A minibinder for very short patch repair endonuclease

The target is very short patch repair endonuclease from Gammaproteobacteria.

Target sequence: MADVHSPEVRSKNMRAIRGRDTKPELIIRKGLHHLGFRYRISPPELPGKPDLYFPKFRAVIFVHGCFWHAHGCYMFHLPATRKEFWKNKLNKNIQRDEKVTQSLLYKGIRVLVVWECAIKGRKKIKKDLLLDCIARWVRSGGIHSVADINGVRDVRETEGRVHNCCGKISDEC

Starting binder sequence: GLSPEEIYEARLRANIIRIRILEEYVDMLRARGLRELAQEAHDLYLFLRHYMDPEDNAKHYDEGERDFEKVRRKVLAQ

Predicted complex (target, then binder):
Amino acid sequence: MADVHSPEVRSKNMRAIRGRDTKPELIIRKGLHHLGFRYRISPPELPGKPDLYFPKFRAVIFVHGCFWHAHGCYMFHLPATRKEFWKNKLNKNIQRDEKVTQSLLYKGIRVLVVWECAIKGRKKIKKDLLLDCIARWVRSGGIHSVADINGVRDVRETEGRVHNCCGKISDEC
Amino acid sequence: GLSPEEIYEARLRANIIRIRILEEYVDMLRARGLRELAQEAHDLYLFLRHYMDPEDNAKHYDEGERDFEKVRRKVLAQ
Repeated sequence: MADVHSPEVRSKNMRAIRGRDTKPELIIRKGLHHLGFRYRISPPELPGKPDLYFPKFRAVIFVHGCFWHAHGCYMFHLPATRKEFWKNKLNKNIQRDEKVTQSLLYKGIRVLVVWECAIKGRKKIKKDLLLDCIARWVRSGGIHSVADINGVRDVRETEGRVHNCCGKISDEC
Repeated sequence: GLSPEEIYEARLRANIIRIRILEEYVDMLRARGLRELAQEAHDLYLFLRHYMDPEDNAKHYDEGERDFEKVRRKVLAQ
């Protein structure tokens, strides 16, 4: 008897939907692999099954869709219908993301979130520049960082927003 | 009768088709400058993609089907 909730059924259904979309996580994975990085994909033993895990650098990367993770950018709009449904679903996603990140940080694992808007769309960062910034972060960057249309920067709460992972990424990124 | 699994699979296949049709509608409507209808089609696209979760599929399939037919009629009237 087939279990309609099985991972195999869900995976098959997701492949049927994806036929035309460029996958932001594939862009990042292929780019970093080309740059010589070794990583594990979606390791089941880590909270949130990060898209990439680099054991050598004690670092993970999450590649987040801006709609599904409610990023505060131009790519996110709350749908006009079923607003309470969407608010509940997206708030649950935000809460889960926060718990996952804090759990990883507590374990001493560095976290980078790469937002879809940095990878594709009209305000994306040039691919080679973005990949170089991410590579630098993996090798020697901070503990908790984000990559969005403004480049790679530290999430650490400070009075200024001048902390960036690449050292040279400022308003020019 | 169909078994519960067969019903789920049939609904899923129908929604996959509707999702692809909505993608084409959104592209075409944006190209024609029909922004409000394009947004309506895109919002429904997002909602039907949510249905890929089996639990949510059973809960919301009929609503999604009705809304798809409404959008389809609007598009065909263009």

All structures and outcomes here are computed rather than measured, and each change in binding reflects how a prediction model rates the variant's interface.

The first variant carries F47V, which replaces an aromatic ring in the binder's second helix with a small, branched side chain. The starting design has no reliable placement on the target, so Phe47 has no identifiable partners. The variant underperforms the start in silico. Its placement is also uncertain, and although valine offers less nonpolar surface to bury, no contact explains the result.

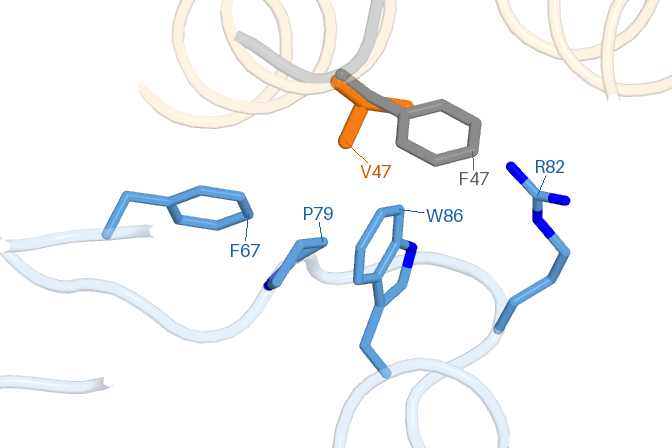
F47V near target Phe67, Pro79, Arg82 and Trp86, with the old binder laid onto the new pose, the old side chain in gray, the new one in orange and target residues in blue. Throughout, dashed lines are the polar contacts of just the one model drawn; some don't hold up in repeat predictions, and the text doesn't count them.

F47K gives the same unplaced phenylalanine a flexible, positively charged replacement. This variant too underperforms in silico, and Lys47 finds no dependable partner. Valine and lysine both remove the ring, which hints that it is useful without showing why.

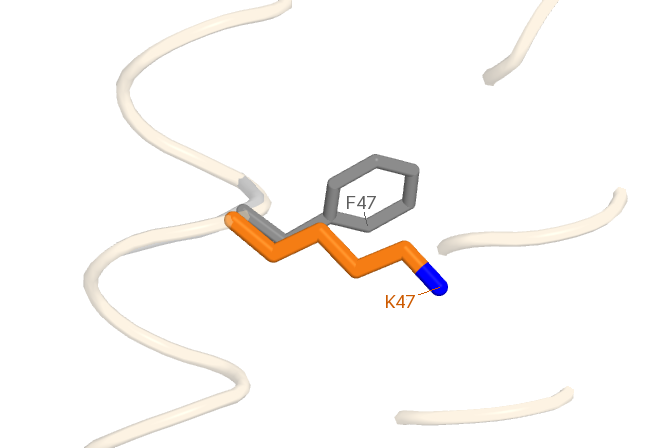
F47K, with the old binder laid onto the new pose and no target residue near enough to draw.

The next variant removes three acidic side chains of unknown contacts, through E5I in the binder's first helix and E55H and D67Q in its third. The start outperforms it in silico. No convincing complex forms, so the effect of losing negative charge cannot be traced to any one position.

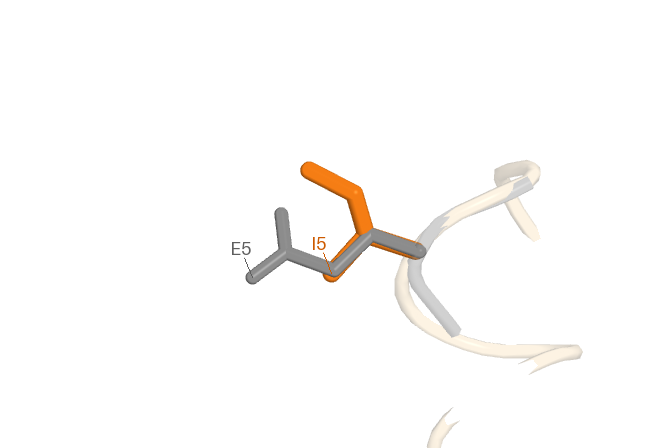
E5I, with the old binder overlaid on the new pose and no target residue within drawing range.

E63Q changes a single glutamate in the third helix, also without an assigned partner, to its neutral amide. In silico, the variant underperforms the start. Glutamine keeps nearly the same shape, so the lost charge is a plausible cause, but the placement is too doubtful to confirm it.

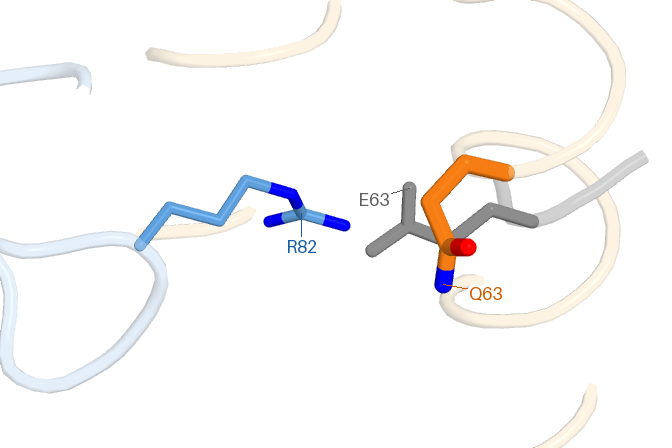
E63Q beside target Arg82.

Another variant joins I19M and E24N in the first helix with E55R in the third. None of the old residues has known contacts, and the mutations respectively add flexibility, remove a charge and reverse a charge. The combination underperforms in silico. Its position on the target is unresolved, as is the cause.

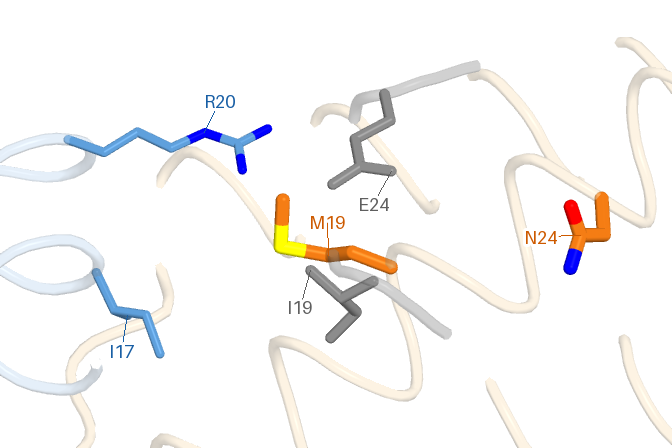
I19M and E24N with target Ile17 and Arg20.

F47R is then combined with M52I, in the loop after the second helix, and D67V in the third. An aromatic residue becomes basic, a flexible one branched and an acidic one nonpolar, all at sites with no established partners. Again the start outperforms the variant in silico. The result agrees with the earlier losses of the Phe47 ring, but there are no trustworthy contacts to separate the mutations.

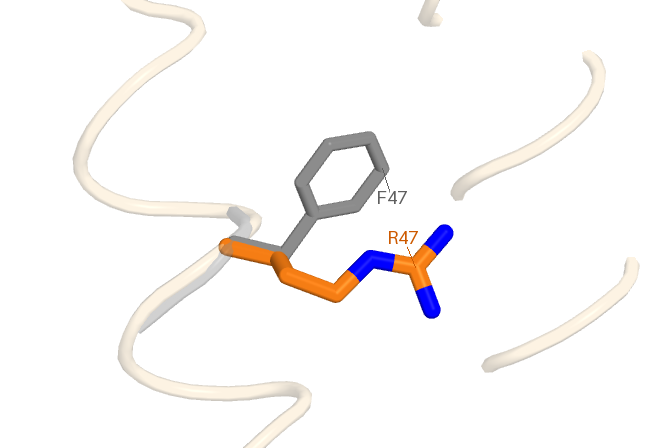
F47R, with the old binder superimposed on the new pose and no target residue close enough to show.

D43L and F47Y alter neighboring turns of the second helix, whose contacts remain undefined. Leucine replaces a carboxylate, while tyrosine keeps the aromatic ring and adds a hydroxyl. The pair underperforms in silico and yields no reliable complex. Either mutation could be responsible.

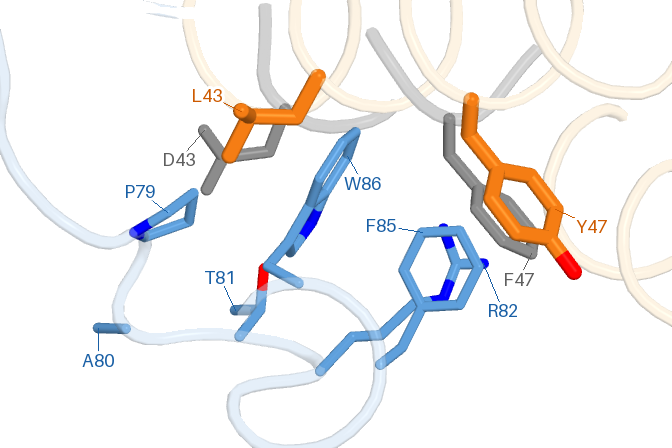
D43L and F47Y with target Pro79, Ala80, Thr81, Arg82, Phe85 and Trp86.

D43L by itself makes the same exchange of acid for hydrocarbon and leaves binder Phe47 intact. It also underperforms the start in silico. Leucine is therefore unfavorable here even without the tyrosine, although the uncertain placement gives no structural reason.

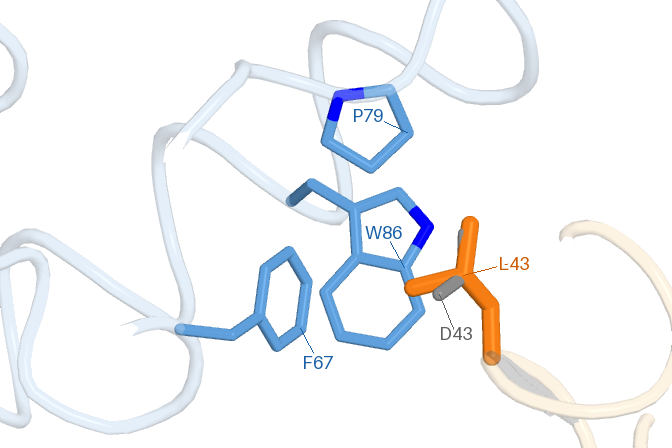
D43L near target Phe67, Pro79 and Trp86, with the old binder laid onto the new pose.

Y8W in the first helix, together with F47V and H50F in the second, reshapes three aromatic positions that have no assigned contacts. One ring grows, one disappears and one loses its polar nitrogens. This variant underperforms in silico. It has no settled position, and the decline cannot be attributed to F47V simply because that mutation fares poorly alone.

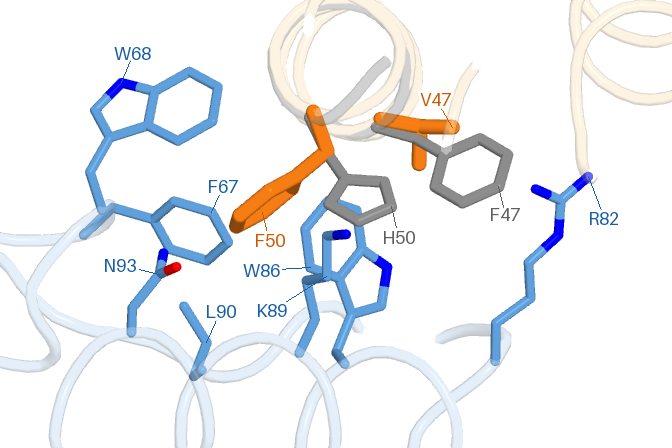
H50F and F47V with target Phe67, Trp68, Arg82, Trp86, Lys89, Leu90 and Asn93, the old binder overlaid on the new pose.

E5L, E63K and D67K make one acidic site in the first helix nonpolar and reverse two charges in the third, again without known partners for the old residues. The start outperforms this more positive binder in silico. Every variant so far that removes the acid at binder position 63 or 67 has fallen behind, suggesting that negative charge is useful there, though none gives a dependable structure.

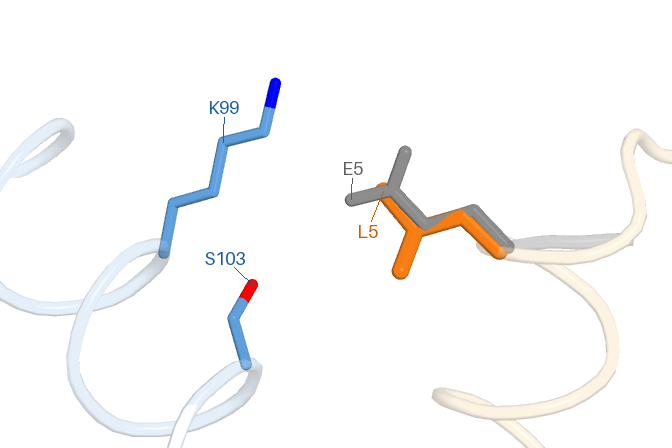
E5L near target Lys99 and Ser103, with the old binder superimposed on the new pose.

E24W puts a bulky indole in the first helix and is paired with E63Q in the third. Neither glutamate has a defined contact beforehand. The variant underperforms in silico, leaving the start as the best design so far. Tryptophan does not make up for E63Q, and the binder remains too poorly located to say why.

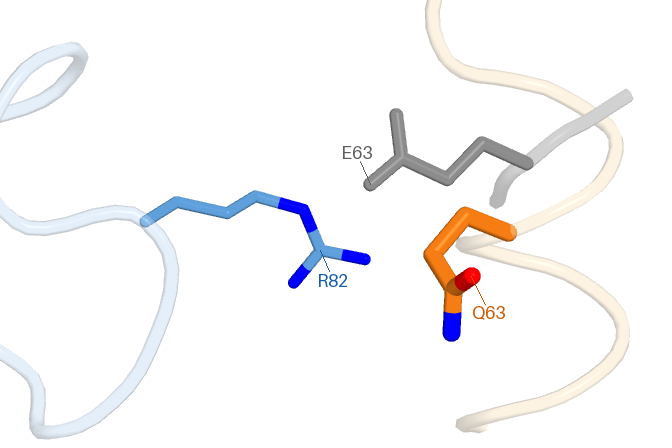
E63Q in the double variant, with target Arg82.

Y51T exchanges a large aromatic residue for a small polar one in the loop after the binder's second helix. The partners of Tyr51 are unknown. This variant outperforms the start in silico and becomes the best design so far. The binder now takes a well-defined position, with Thr51 resting against Phe85 on a target helix. Threonine probably fits beside that ring where tyrosine is too bulky, and Y51T is carried forward.

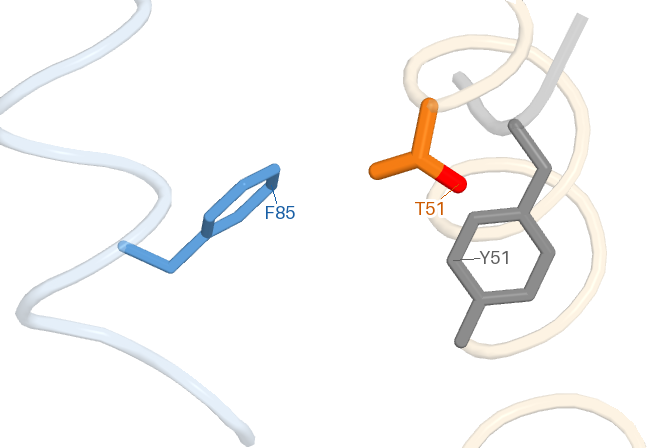
Y51T beside target Phe85.

On this background, D43H changes a second-helix aspartate that lies against target Pro79 and forms a hydrogen bond with the backbone of target Ala80. The variant underperforms the best design so far in silico. His43 still touches Pro79, but the hydrogen bond is gone. A short carboxylate is well suited to accepting a bond from an exposed backbone NH, and histidine likely cannot reproduce that geometry at this target loop.

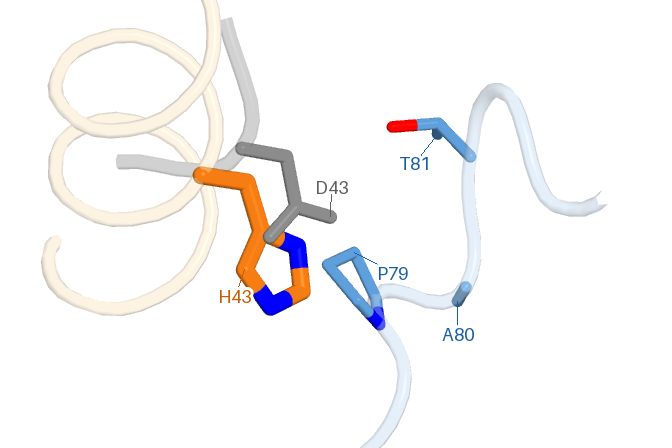
D43H with target Pro79, Ala80 and Thr81.

D43E lengthens that same aspartate by a methylene group, while H50N replaces a histidine at the end of the second helix that nestles against target Phe67, Trp68 and Trp86. In silico the pair underperforms the design with Y51T alone, and the defined placement is lost. Glutamate may overreach the Ala80 backbone, or asparagine may suit the aromatic patch poorly, but the two effects cannot be separated.

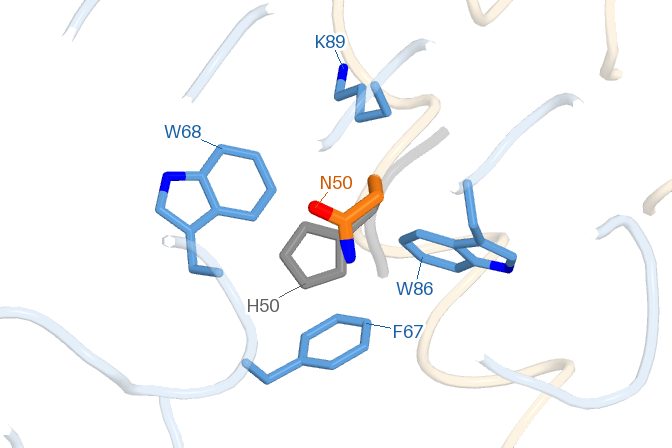
H50N with target Phe67, Trp68, Trp86 and Lys89.

L44V and H50G both reduce side chains in the second helix. Binder Leu44 only grazes target Arg82, whereas His50 meets the aromatic patch of target Phe67, Trp68 and Trp86. The variant outperforms the best design so far in silico by a wide margin, and both mutations are carried forward.

Val44 makes no lasting contact, but the backbone of Gly50 forms a hydrogen bond with target Lys89. Elsewhere, binder Leu46 and Arg49 settle against target Trp68, and binder Asp53 gains a salt bridge to Lys89. Binder Asp43 gives up its contacts with Pro79 and Ala80, and binder Met52 leaves target Met14. Removing the side chain at position 50 may let the helix end approach in a way that histidine, asparagine and phenylalanine do not allow. That remains an inference, since neither mutation is tested alone.

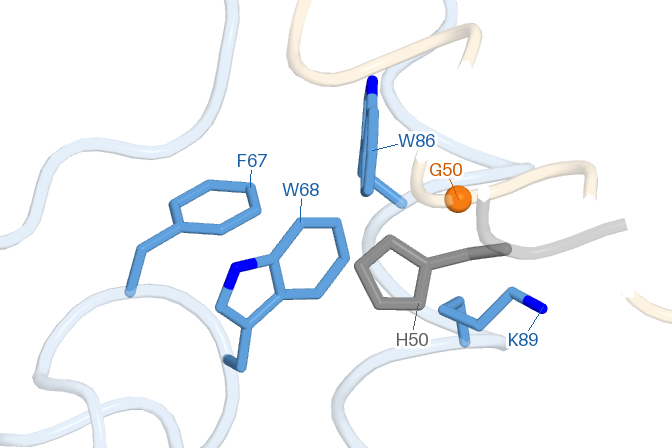
H50G with target Phe67, Trp68, Trp86 and Lys89.

I16N and I17E make two first-helix positions polar, while V44L restores the original leucine in the second helix. Binder Ile16 touches the target's Ile17, whereas the binder's own Ile17 and Val44 have no consistent partners. The variant outperforms the best design so far in silico, and all three mutations are kept.

The binder shifts on the target, and none of the new side chains makes a persistent contact. Binder Glu63 loses its close packing against target Arg82, although a salt bridge links them in the new complex. Removing nonpolar surface from the first helix may favor a different seating, but the contacts do not account for the gain.

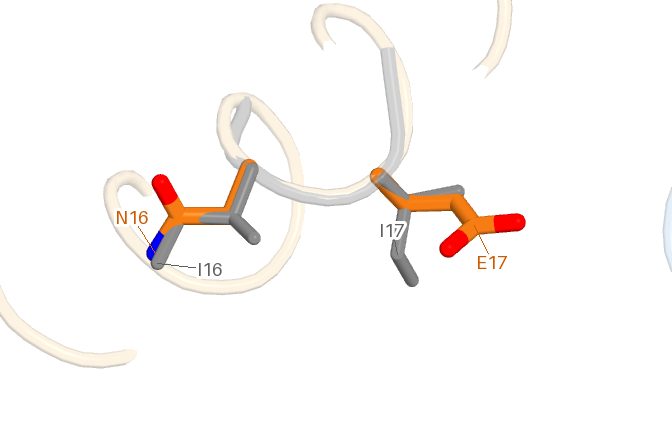
I16N and I17E, with the old binder laid onto the new pose and no target residue near enough to draw.

This variant is the best overall. It differs from the start by I16N, I17E, H50G and Y51T, far outperforms it in silico, and has a confidently predicted interface.

Final binder sequence: GLSPEEIYEARLRANNERIRILEEYVDMLRARGLRELAQEAHDLYLFLRGTMDPEDNAKHYDEGERDFEKVRRKVLAQ

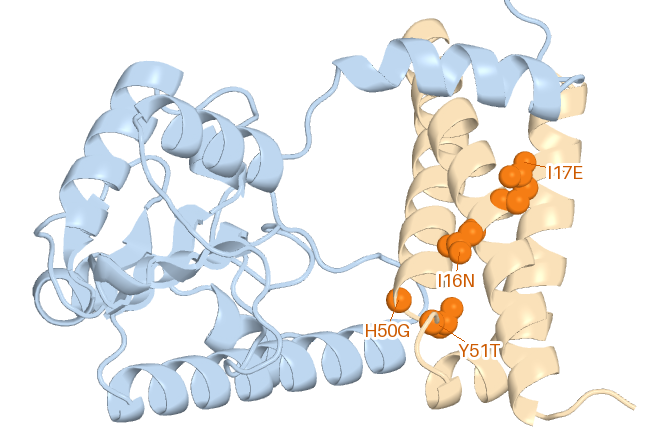
The whole final complex, with the target in pale blue, the binder in pale orange and the side chains that differ from the start as orange spheres.

The predictions favor a binder that covers the target's aromatic residues with nonpolar surface. Binder Leu46 meets target Phe67 and Trp86, and the long side chain of Arg49 lies against target Trp68. Binder Phe47 contacts target Arg82 and Phe85, the latter shared with binder Thr51 and His60. Beside these larger residues, small ones are preferred where the second helix ends: threonine at 51, whose benefit is seen in isolation, and glycine at 50, whose backbone engages target Lys89.

Around that center, the predictions favor acids facing the target's basic side chains. Binder Asp53 and Asp56 pair with target Lys89, and binder Glu63 and Asp67 with target Arg82. The first helix extends the interface, with Ile21 against target Pro7 and Glu24 against target Ser11 and Met14, and it accommodates polar residues at 16 and 17. Binder Arg20 sits near target Arg15, a possible repulsion that no variant tests.

The changes to avoid, as far as the predictions go, are a bulky tyrosine at binder position 51, loss of the ring at 47, and loss of negative charge at 63 or 67. The evidence for the latter two is weaker, because it comes from uncertain complexes, often with several mutations at once. Aspartate is also the safer choice at 43, since every variant replacing it falls behind, although its contacts disappear later in the series. The predicted value of a contact thus depends on how the whole binder sits, and a design that surrenders some contacts can still fit the target better.